# Nanobody mutations at the interface with a bacterial toxin

The target was a bacterial toxin, possibly a single domain of it.

Target sequence: MPPPKIYNWNADKNQLLLKERGISFERIVFEISLGNELDVVLHPNQEKYPGQMISMVEVDGYICAVPFVETDSEIFLKTIIPSRKATKTYRSKS

Starting nanobody (VHH), numbered sequentially like the target: QVQLVESGGGLVQAGGSLRLSCAASGRTSNIIYMAWFRQAPGKEREFVAAVESDGGTVYADSVKGRFTISRDNAKNTVFLQMNSLKPEDTAVYYCAAMVLRSSGGRESLELYWGQGTQVTVSS

Computed backbone of the complex, before any changes:
Amino acid sequence: MPPPKIYNWNADKNQLLLKERGISFERIVFEISLGNELDVVLHPNQEKYPGQMISMVEVDGYICAVPFVETDSEIFLKTIIPSRKATKTYRSKS
Amino acid sequence: QVQLVESGGGLVQAGGSLRLSCAASGRTSNIIYMAWFRQAPGKEREFVAAVESDGGTVYADSVKGRFTISRDNAKNTVFLQMNSLKPEDTAVYYCAAMVLRSSGGRESLELYWGQGTQVTVSS
């Protein structure tokens, strides 16, 4: 059984997200493990964020955009952005 | 650094029941959820049920109403009560634990798997 990639993130950022937005990176990873990653897209600003991707994750009926970078063994989560636009887009497709 | 040991699998007739258990040992601080997955021959591993450290539970649609997950946090043990078993529930059942680790201003999630326990439901 090959090991899955390890998710990681900045601890201070996680605490800020929890305090200000009520959402944490571990909640995001839990939802991904349940199959609630609805899409993965390329970050629109590749000049500033080359190779960065965005995971679209459903949490409590809304969609969070989760920018990340990935190596062969790790996935580093950058932030969590609850998005009304993404919620409208991905809820209408499902 | 976390060891997961499943038990309780076996052979049972359709309509019967089994209770699986999974005990975590080792560096078990900060287990944030424990879960069961299963893999039937020739199929991908699929999610069955999870229980979070705050007590929240989640079930796959295929097992809702028949399976119940519970957790003994003092013993780092998770249980799966499987009722009304069907032949399509036949699989190797794997226990999983997600562990939050911190170091150097980063947090990471480590996912640990047990060895699996066979459940066979005969018609």

All structures and binding effects described here were computed rather than measured.

## The target's Phe30 helix and nearby sites

The binder bearing Glu52Leu, in CDR2, was predicted to underperform the starting design, which remained the current lead. Glu52 had only grazed target Phe30, and the variant could not be placed reliably on the target. So faint a contact does not explain the decline.

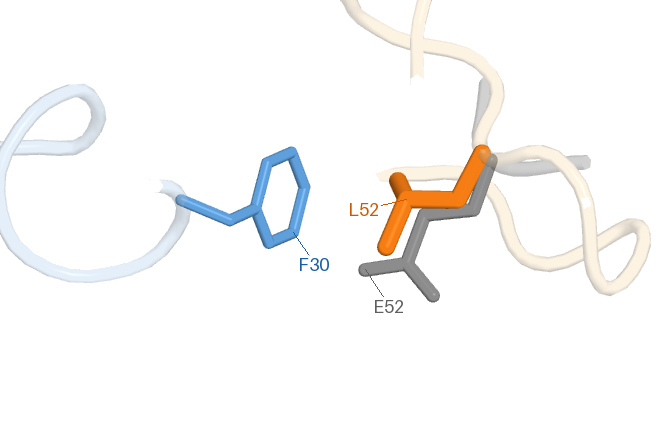
Glu52Leu, overlaid on the earlier pose, is shown near target Phe30, with the old side chain gray, the new one orange and target residues blue. Only one of the repeated predictions is pictured each time, with dashes for its possible hydrogen bonds; some don't hold up in repeat predictions, and the text doesn't count them.

With Tyr33Gln in CDR1 and Arg106Ala in CDR3, engagement with the target likely faded, and the pair was dropped. Tyr33 had rested against target Phe30 and Arg106 against target Phe76, whereas the variant had no dependable pose. Both mutations reduced the surface available to an aromatic ring, and either could have been responsible.

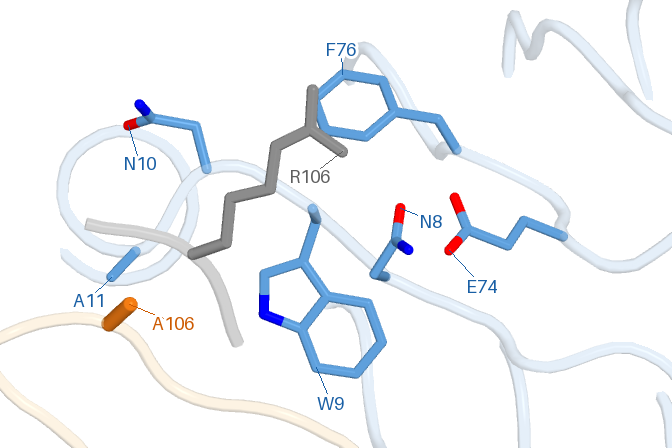
Arg106Ala, overlaid on the earlier pose, is shown with target Asn8, Trp9 and Phe76.

Ala50Lys in CDR2 with Gly105Arg in CDR3 appeared unfavorable to predicted binding and was not kept. Ala50 had touched target Phe30, and Gly105 had formed a backbone hydrogen bond with target Ala11. No convincing pose emerged. A long, charged lysine may fit poorly where a methyl group met the ring, but it was not tested alone.

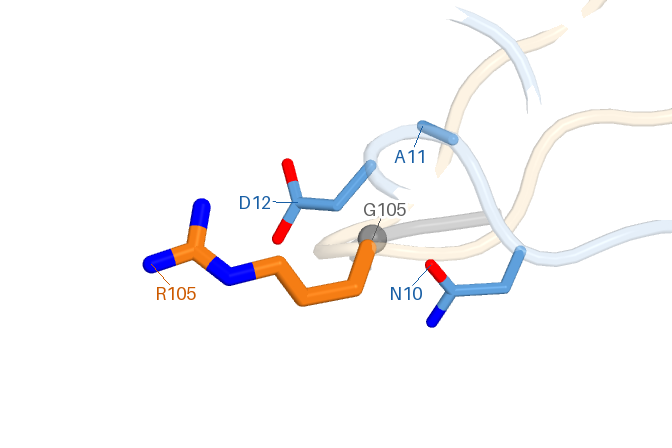
Gly105Arg is shown with target Asn10, Ala11 and Asp12.

The binder bearing Tyr33Arg outperformed the current lead in the predictions and replaced it. Arginine retained the contact with target Phe30, although binder Ile32 lost contact with target Glu26 and binder Ala50 with Phe30. The contacts alone do not account for the gain, but arginine's flat, positive guanidinium group can interact favorably with an aromatic face.

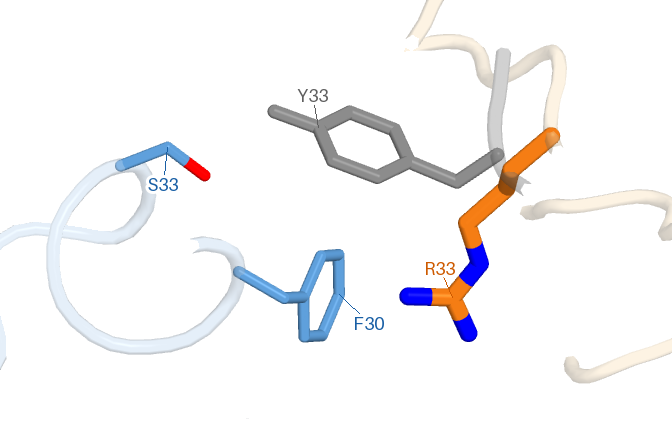
Tyr33Arg is shown with target Phe30 and Ser33.

## CDR3 around target Tyr7 and Trp9

With Gly105Lys and Leu111Ile, both in CDR3, engagement likely intensified, and both were carried forward. Lys105 preserved the backbone bond to target Ala11, so glycine was not required there. Leu111 had brushed target Pro4 and Val29, whereas Ile111 settled against target Tyr7. This closer hydrophobic fit may have helped, though the two effects were not separated.

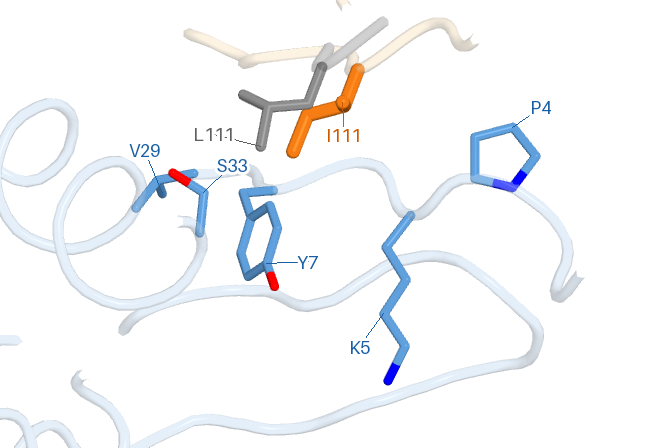
Leu111Ile is shown with target Pro4, Tyr7 and Val29.

Leu100Asn, in CDR3, seemed unfavorable to modelled binding and was discarded. Leucine had lain against target Trp9, while asparagine only skimmed Trp9 and Glu26. Binder Gln115 gained a contact with target Met1, but the small polar amide was probably a poorer partner for the broad indole ring.

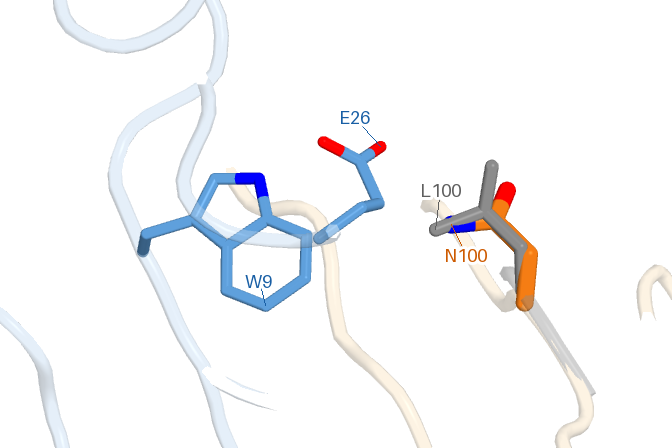
Leu100Asn is shown with target Trp9 and Glu26.

The binder bearing Met98Ser and Ile111Val, both in CDR3, was predicted to fall behind the current lead, which stayed in place. Met98 had contacted target Phe30 and Ile111 target Tyr7, and neither shorter replacement held a stable contact. Binder Ala50 returned to Phe30, while binder Glu110 lost target Ile6. Reduced hydrophobic reach at either mutated site could explain the result.

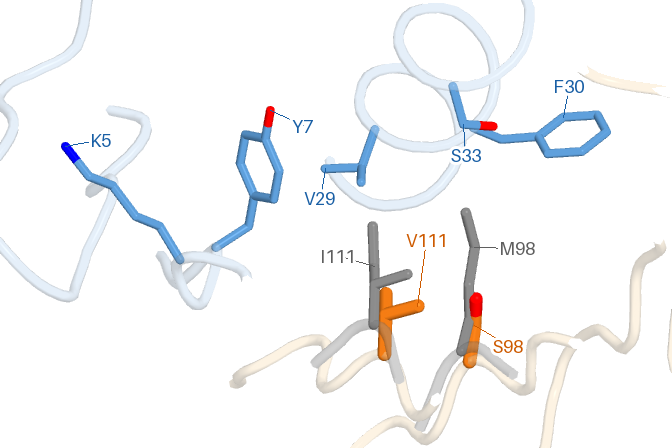
Met98Ser and Ile111Val are shown with target Tyr7, Val29 and Phe30.

With Arg33Lys and the CDR3 mutation Ser108Thr, engagement likely weakened, so neither was adopted. Lys33 still met target Phe30, and Thr108 still met target Asn8. Binder Ala50 also gained contact with Phe30, and binder Arg106 formed a hydrogen bond to Asn8. These contacts offer no clear reason for the decline.

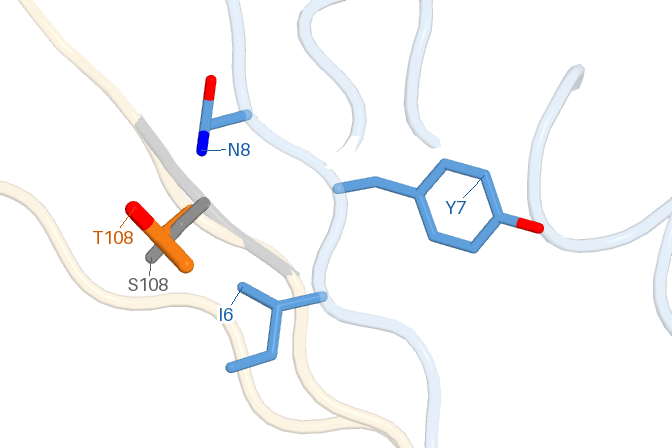
Ser108Thr is shown with target Ile6, Tyr7 and Asn8.

Ile111Lys appeared strongly unfavorable to predicted binding and was rejected. Isoleucine had sat against target Tyr7, and the lysine variant had no reliable pose. Placing a charge among hydrophobic residues, close to the target's own Lys5, was plausibly costly.

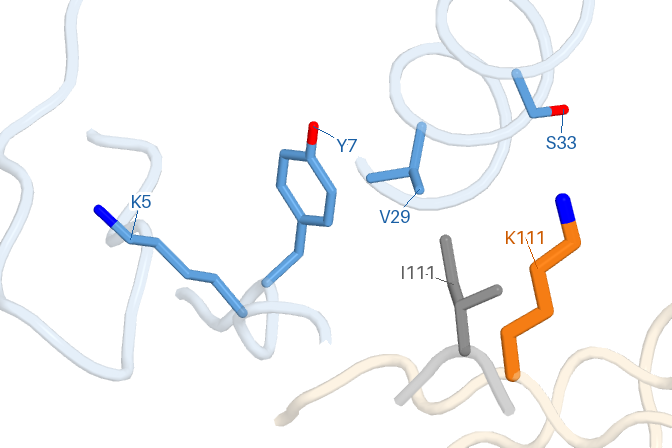
Ile111Lys is shown with target Lys5, Tyr7 and Val29.

## The backbone pairing between CDR3 and the target strand

The binder bearing Glu107Gln and Glu110Arg, both in CDR3, was predicted to outperform the current lead and took its place. Glu107 had paired with the backbone of target Trp9, made further hydrogen bonds to Trp9 and Asn14, and packed against Trp9 and Ala11. It had also placed a negative charge near target Glu26. Glutamine kept those interactions without the like charge, and Arg110 maintained the contact with target Ile6.

Elsewhere, binder Ile32, Ala50 and Met98 gained contacts with target Glu26, Phe30 and Val29, respectively, while binder Ser108 lost its packing against Asn8. Relief of charge repulsion is a reasonable explanation, although Glu110Arg may also have contributed.

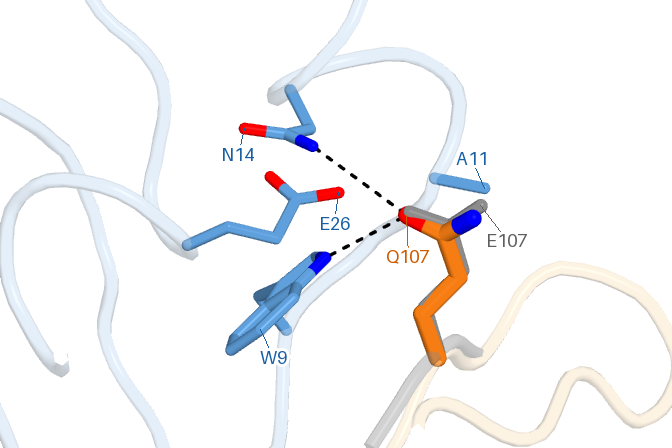
Glu107Gln is shown with target Trp9, Ala11, Asn14 and Glu26.

With Ser108Gly, engagement likely fell sharply, and serine was retained. In the current lead, Ser108 formed a hydrogen bond to target Asn8, whereas glycine made only glancing contact with Tyr7, Asn8 and Trp9. Binder Arg106 lost Asn8 and binder Trp113 lost target Met1, although binder Leu100 reached target Glu26. Besides removing the hydroxyl, glycine may have loosened the segment paired with the target's strand.

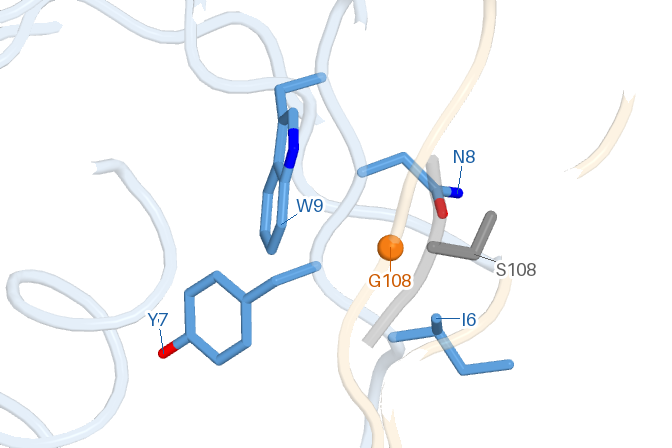
Ser108Gly is shown with target Tyr7, Asn8 and Trp9.

The combination of Leu100Phe, Gln107Asp and Ser108Ile seemed highly unfavorable to computed binding and was set aside. The original residues had supplied packing against target Trp9 and hydrogen bonds to Trp9, Asn14 and Asn8, and the variant could not be docked with confidence. Aspartate restored a negative charge at a position near target Glu26, isoleucine lacked serine's hydroxyl, and phenylalanine added bulk. Any of these could have mattered.

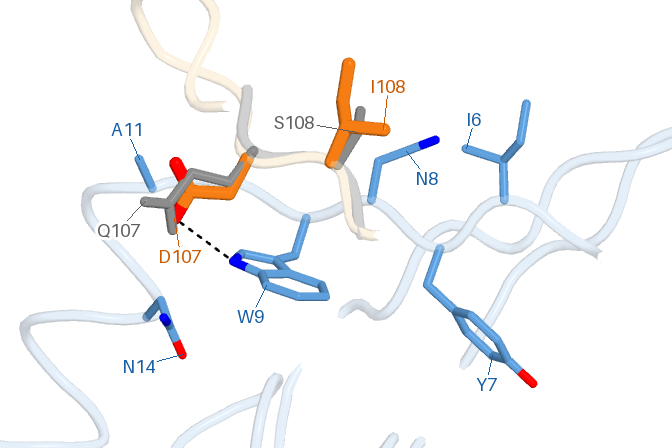
Gln107Asp and Ser108Ile are shown with target Asn8, Trp9 and Asn14.

## CDR1 and the flanks of the paired segment

The binder bearing Ile32Leu and Arg33Trp in CDR1, together with Arg106Ile, surpassed the current lead in the predictions, and all three were carried forward. Leu32 kept the contact with target Glu26, and Trp33 the contact with target Phe30. Arg106 had by then been resting against target Asn8, whereas Ile106 reached Phe76. An indole beside Phe30 and an aliphatic group beside Phe76 are both chemically suitable, but no mutation could be credited individually.

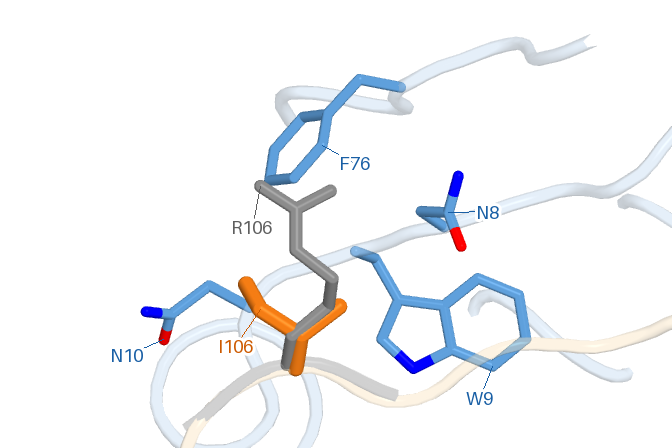
Arg106Ile is shown with target Asn8, Trp9 and Phe76.

With Trp33Ile, Lys105Met and Ile106Leu, engagement likely diminished, and the current lead was unchanged. Ile33 still touched target Phe30, and Met105 kept the backbone bond to target Ala11 while adding contact with Asp12. Leu106 met target Asn8 instead of Phe76. The lost Phe76 contact, the smaller surface at position 33 or the removal of a positive charge near Asp12 may have been responsible.

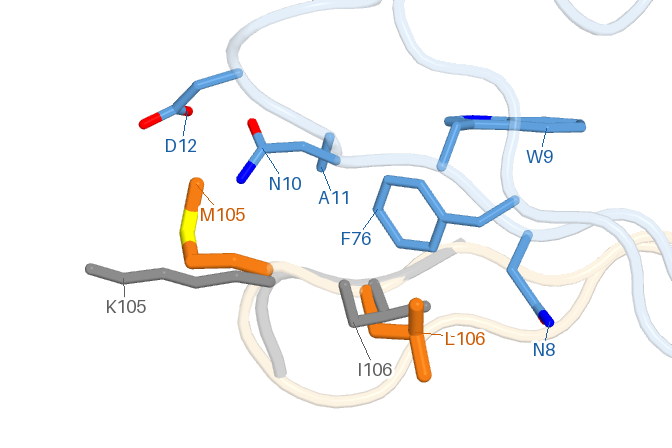
Lys105Met and Ile106Leu are shown with target Asn8, Ala11, Asp12 and Phe76.

Taken together, Trp33Leu, Gln107Met and Ile111Tyr seemed inconsequential for predicted binding and were not adopted. Leu33 stayed against target Phe30. Met107 preserved the backbone bond to target Trp9 and the packing against Trp9 and Ala11, but lost glutamine's other hydrogen bonds to Trp9 and Asn14. Ile111 now only brushed target Pro4 and Ser33, whereas Tyr111 packed against Ser33 and hydrogen-bonded to it. Binder Lys105 also gained a salt bridge to target Asp12, so gains and losses may have cancelled.

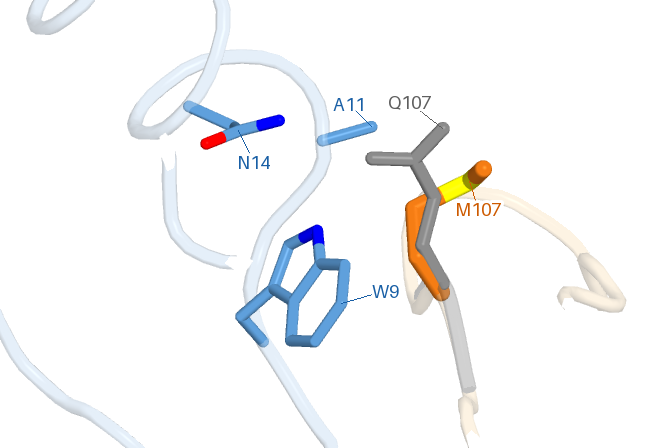
Gln107Met is shown with target Trp9, Ala11 and Asn14.

The binder bearing Leu32His and Leu100Ala was predicted to perform far below the current lead and was discarded. His32 still contacted target Glu26, but Ala100 no longer reached target Trp9, and binder Met98 lost target Phe30. The result agreed with Leu100Asn in suggesting that Trp9 needs a sizeable hydrophobic neighbor, although the histidine may have shared the blame.

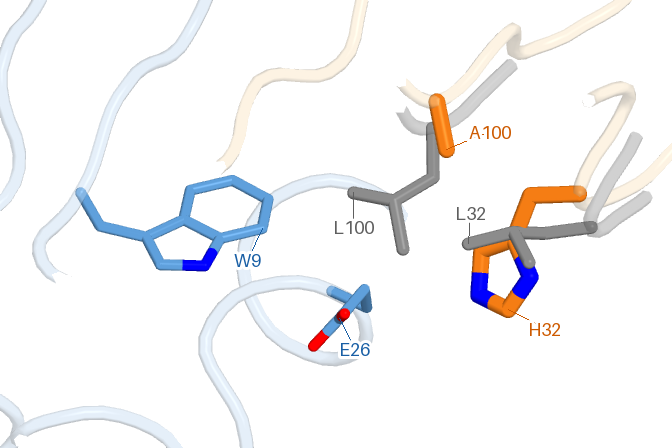
Leu32His and Leu100Ala are shown with target Trp9 and Glu26.

With Arg110Phe and Ile111Thr, engagement likely dropped steeply, and neither was kept. Arg110 had lain against target Ile6, and Ile111 had lightly touched Pro4 and Ser33. The variant adopted a different pose, with Phe110 against target Phe30 and Thr111 making no lasting contact. Because the binding arrangement changed, the loss could not be traced to one side chain.

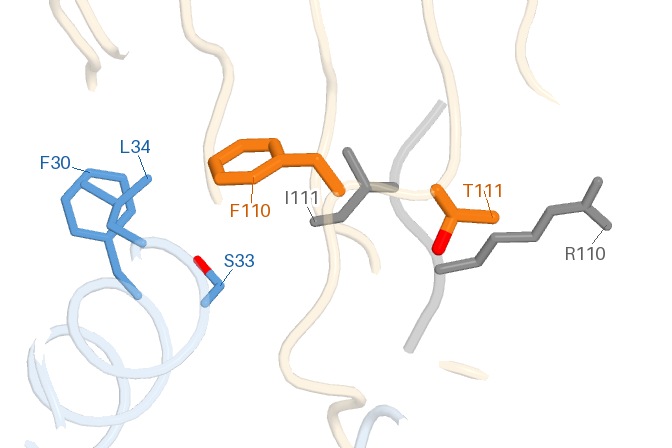
Arg110Phe and Ile111Thr are shown with target Phe30, Ser33 and Leu34, with the earlier binder overlaid on the new pose.

## The complex as a whole

The best design carried Ile32Leu, Tyr33Trp, Gly105Lys, Arg106Ile, Glu107Gln, Glu110Arg and Leu111Ile. It was predicted to bind far better than the starting nanobody, with a confidently modelled interface.

Final sequence: QVQLVESGGGLVQAGGSLRLSCAASGRTSNILWMAWFRQAPGKEREFVAAVESDGGTVYADSVKGRFTISRDNAKNTVFLQMNSLKPEDTAVYYCAAMVLRSSGKIQSLRIYWGQGTQVTVSS

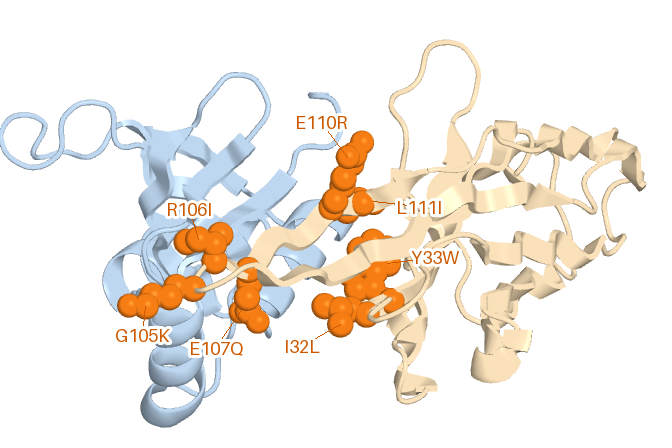
The final complex is shown with the target pale blue, the binder pale orange and the side chains that differ from the start as orange spheres.

The predictions favored a CDR3 running along the target's N-terminal strand, with backbone hydrogen bonds from binder positions 105, 107 and 109 to target Ala11, Trp9 and Tyr7. Along it they favored neutral glutamine at 107, reaching Trp9 and Asn14, and serine at 108, bonding to Asn8. Leu100 and Leu109 provided hydrophobic cover for Trp9. Lys105, Ile106 against Phe76, Arg110 against Ile6 and Ile111 completed the loop, each supported mainly as part of a combination.

On the target's helix, the predictions favored a large, flat side chain at binder position 33, arginine or tryptophan, against Phe30, although leucine was tolerated in one combination. Binder Ala50, Val58 and Met98 surrounded the same ring, while Leu32 met target Glu26 and framework Phe37 and Phe47 met target Ser33 and Leu34.

The clearest changes to avoid in the predictions were asparagine at 100, glycine at 108 and lysine at 111. Combined mutations also argued, less firmly, against an acidic residue at 107, a long charged residue at 50 and shorter side chains at 98, 100 and 111.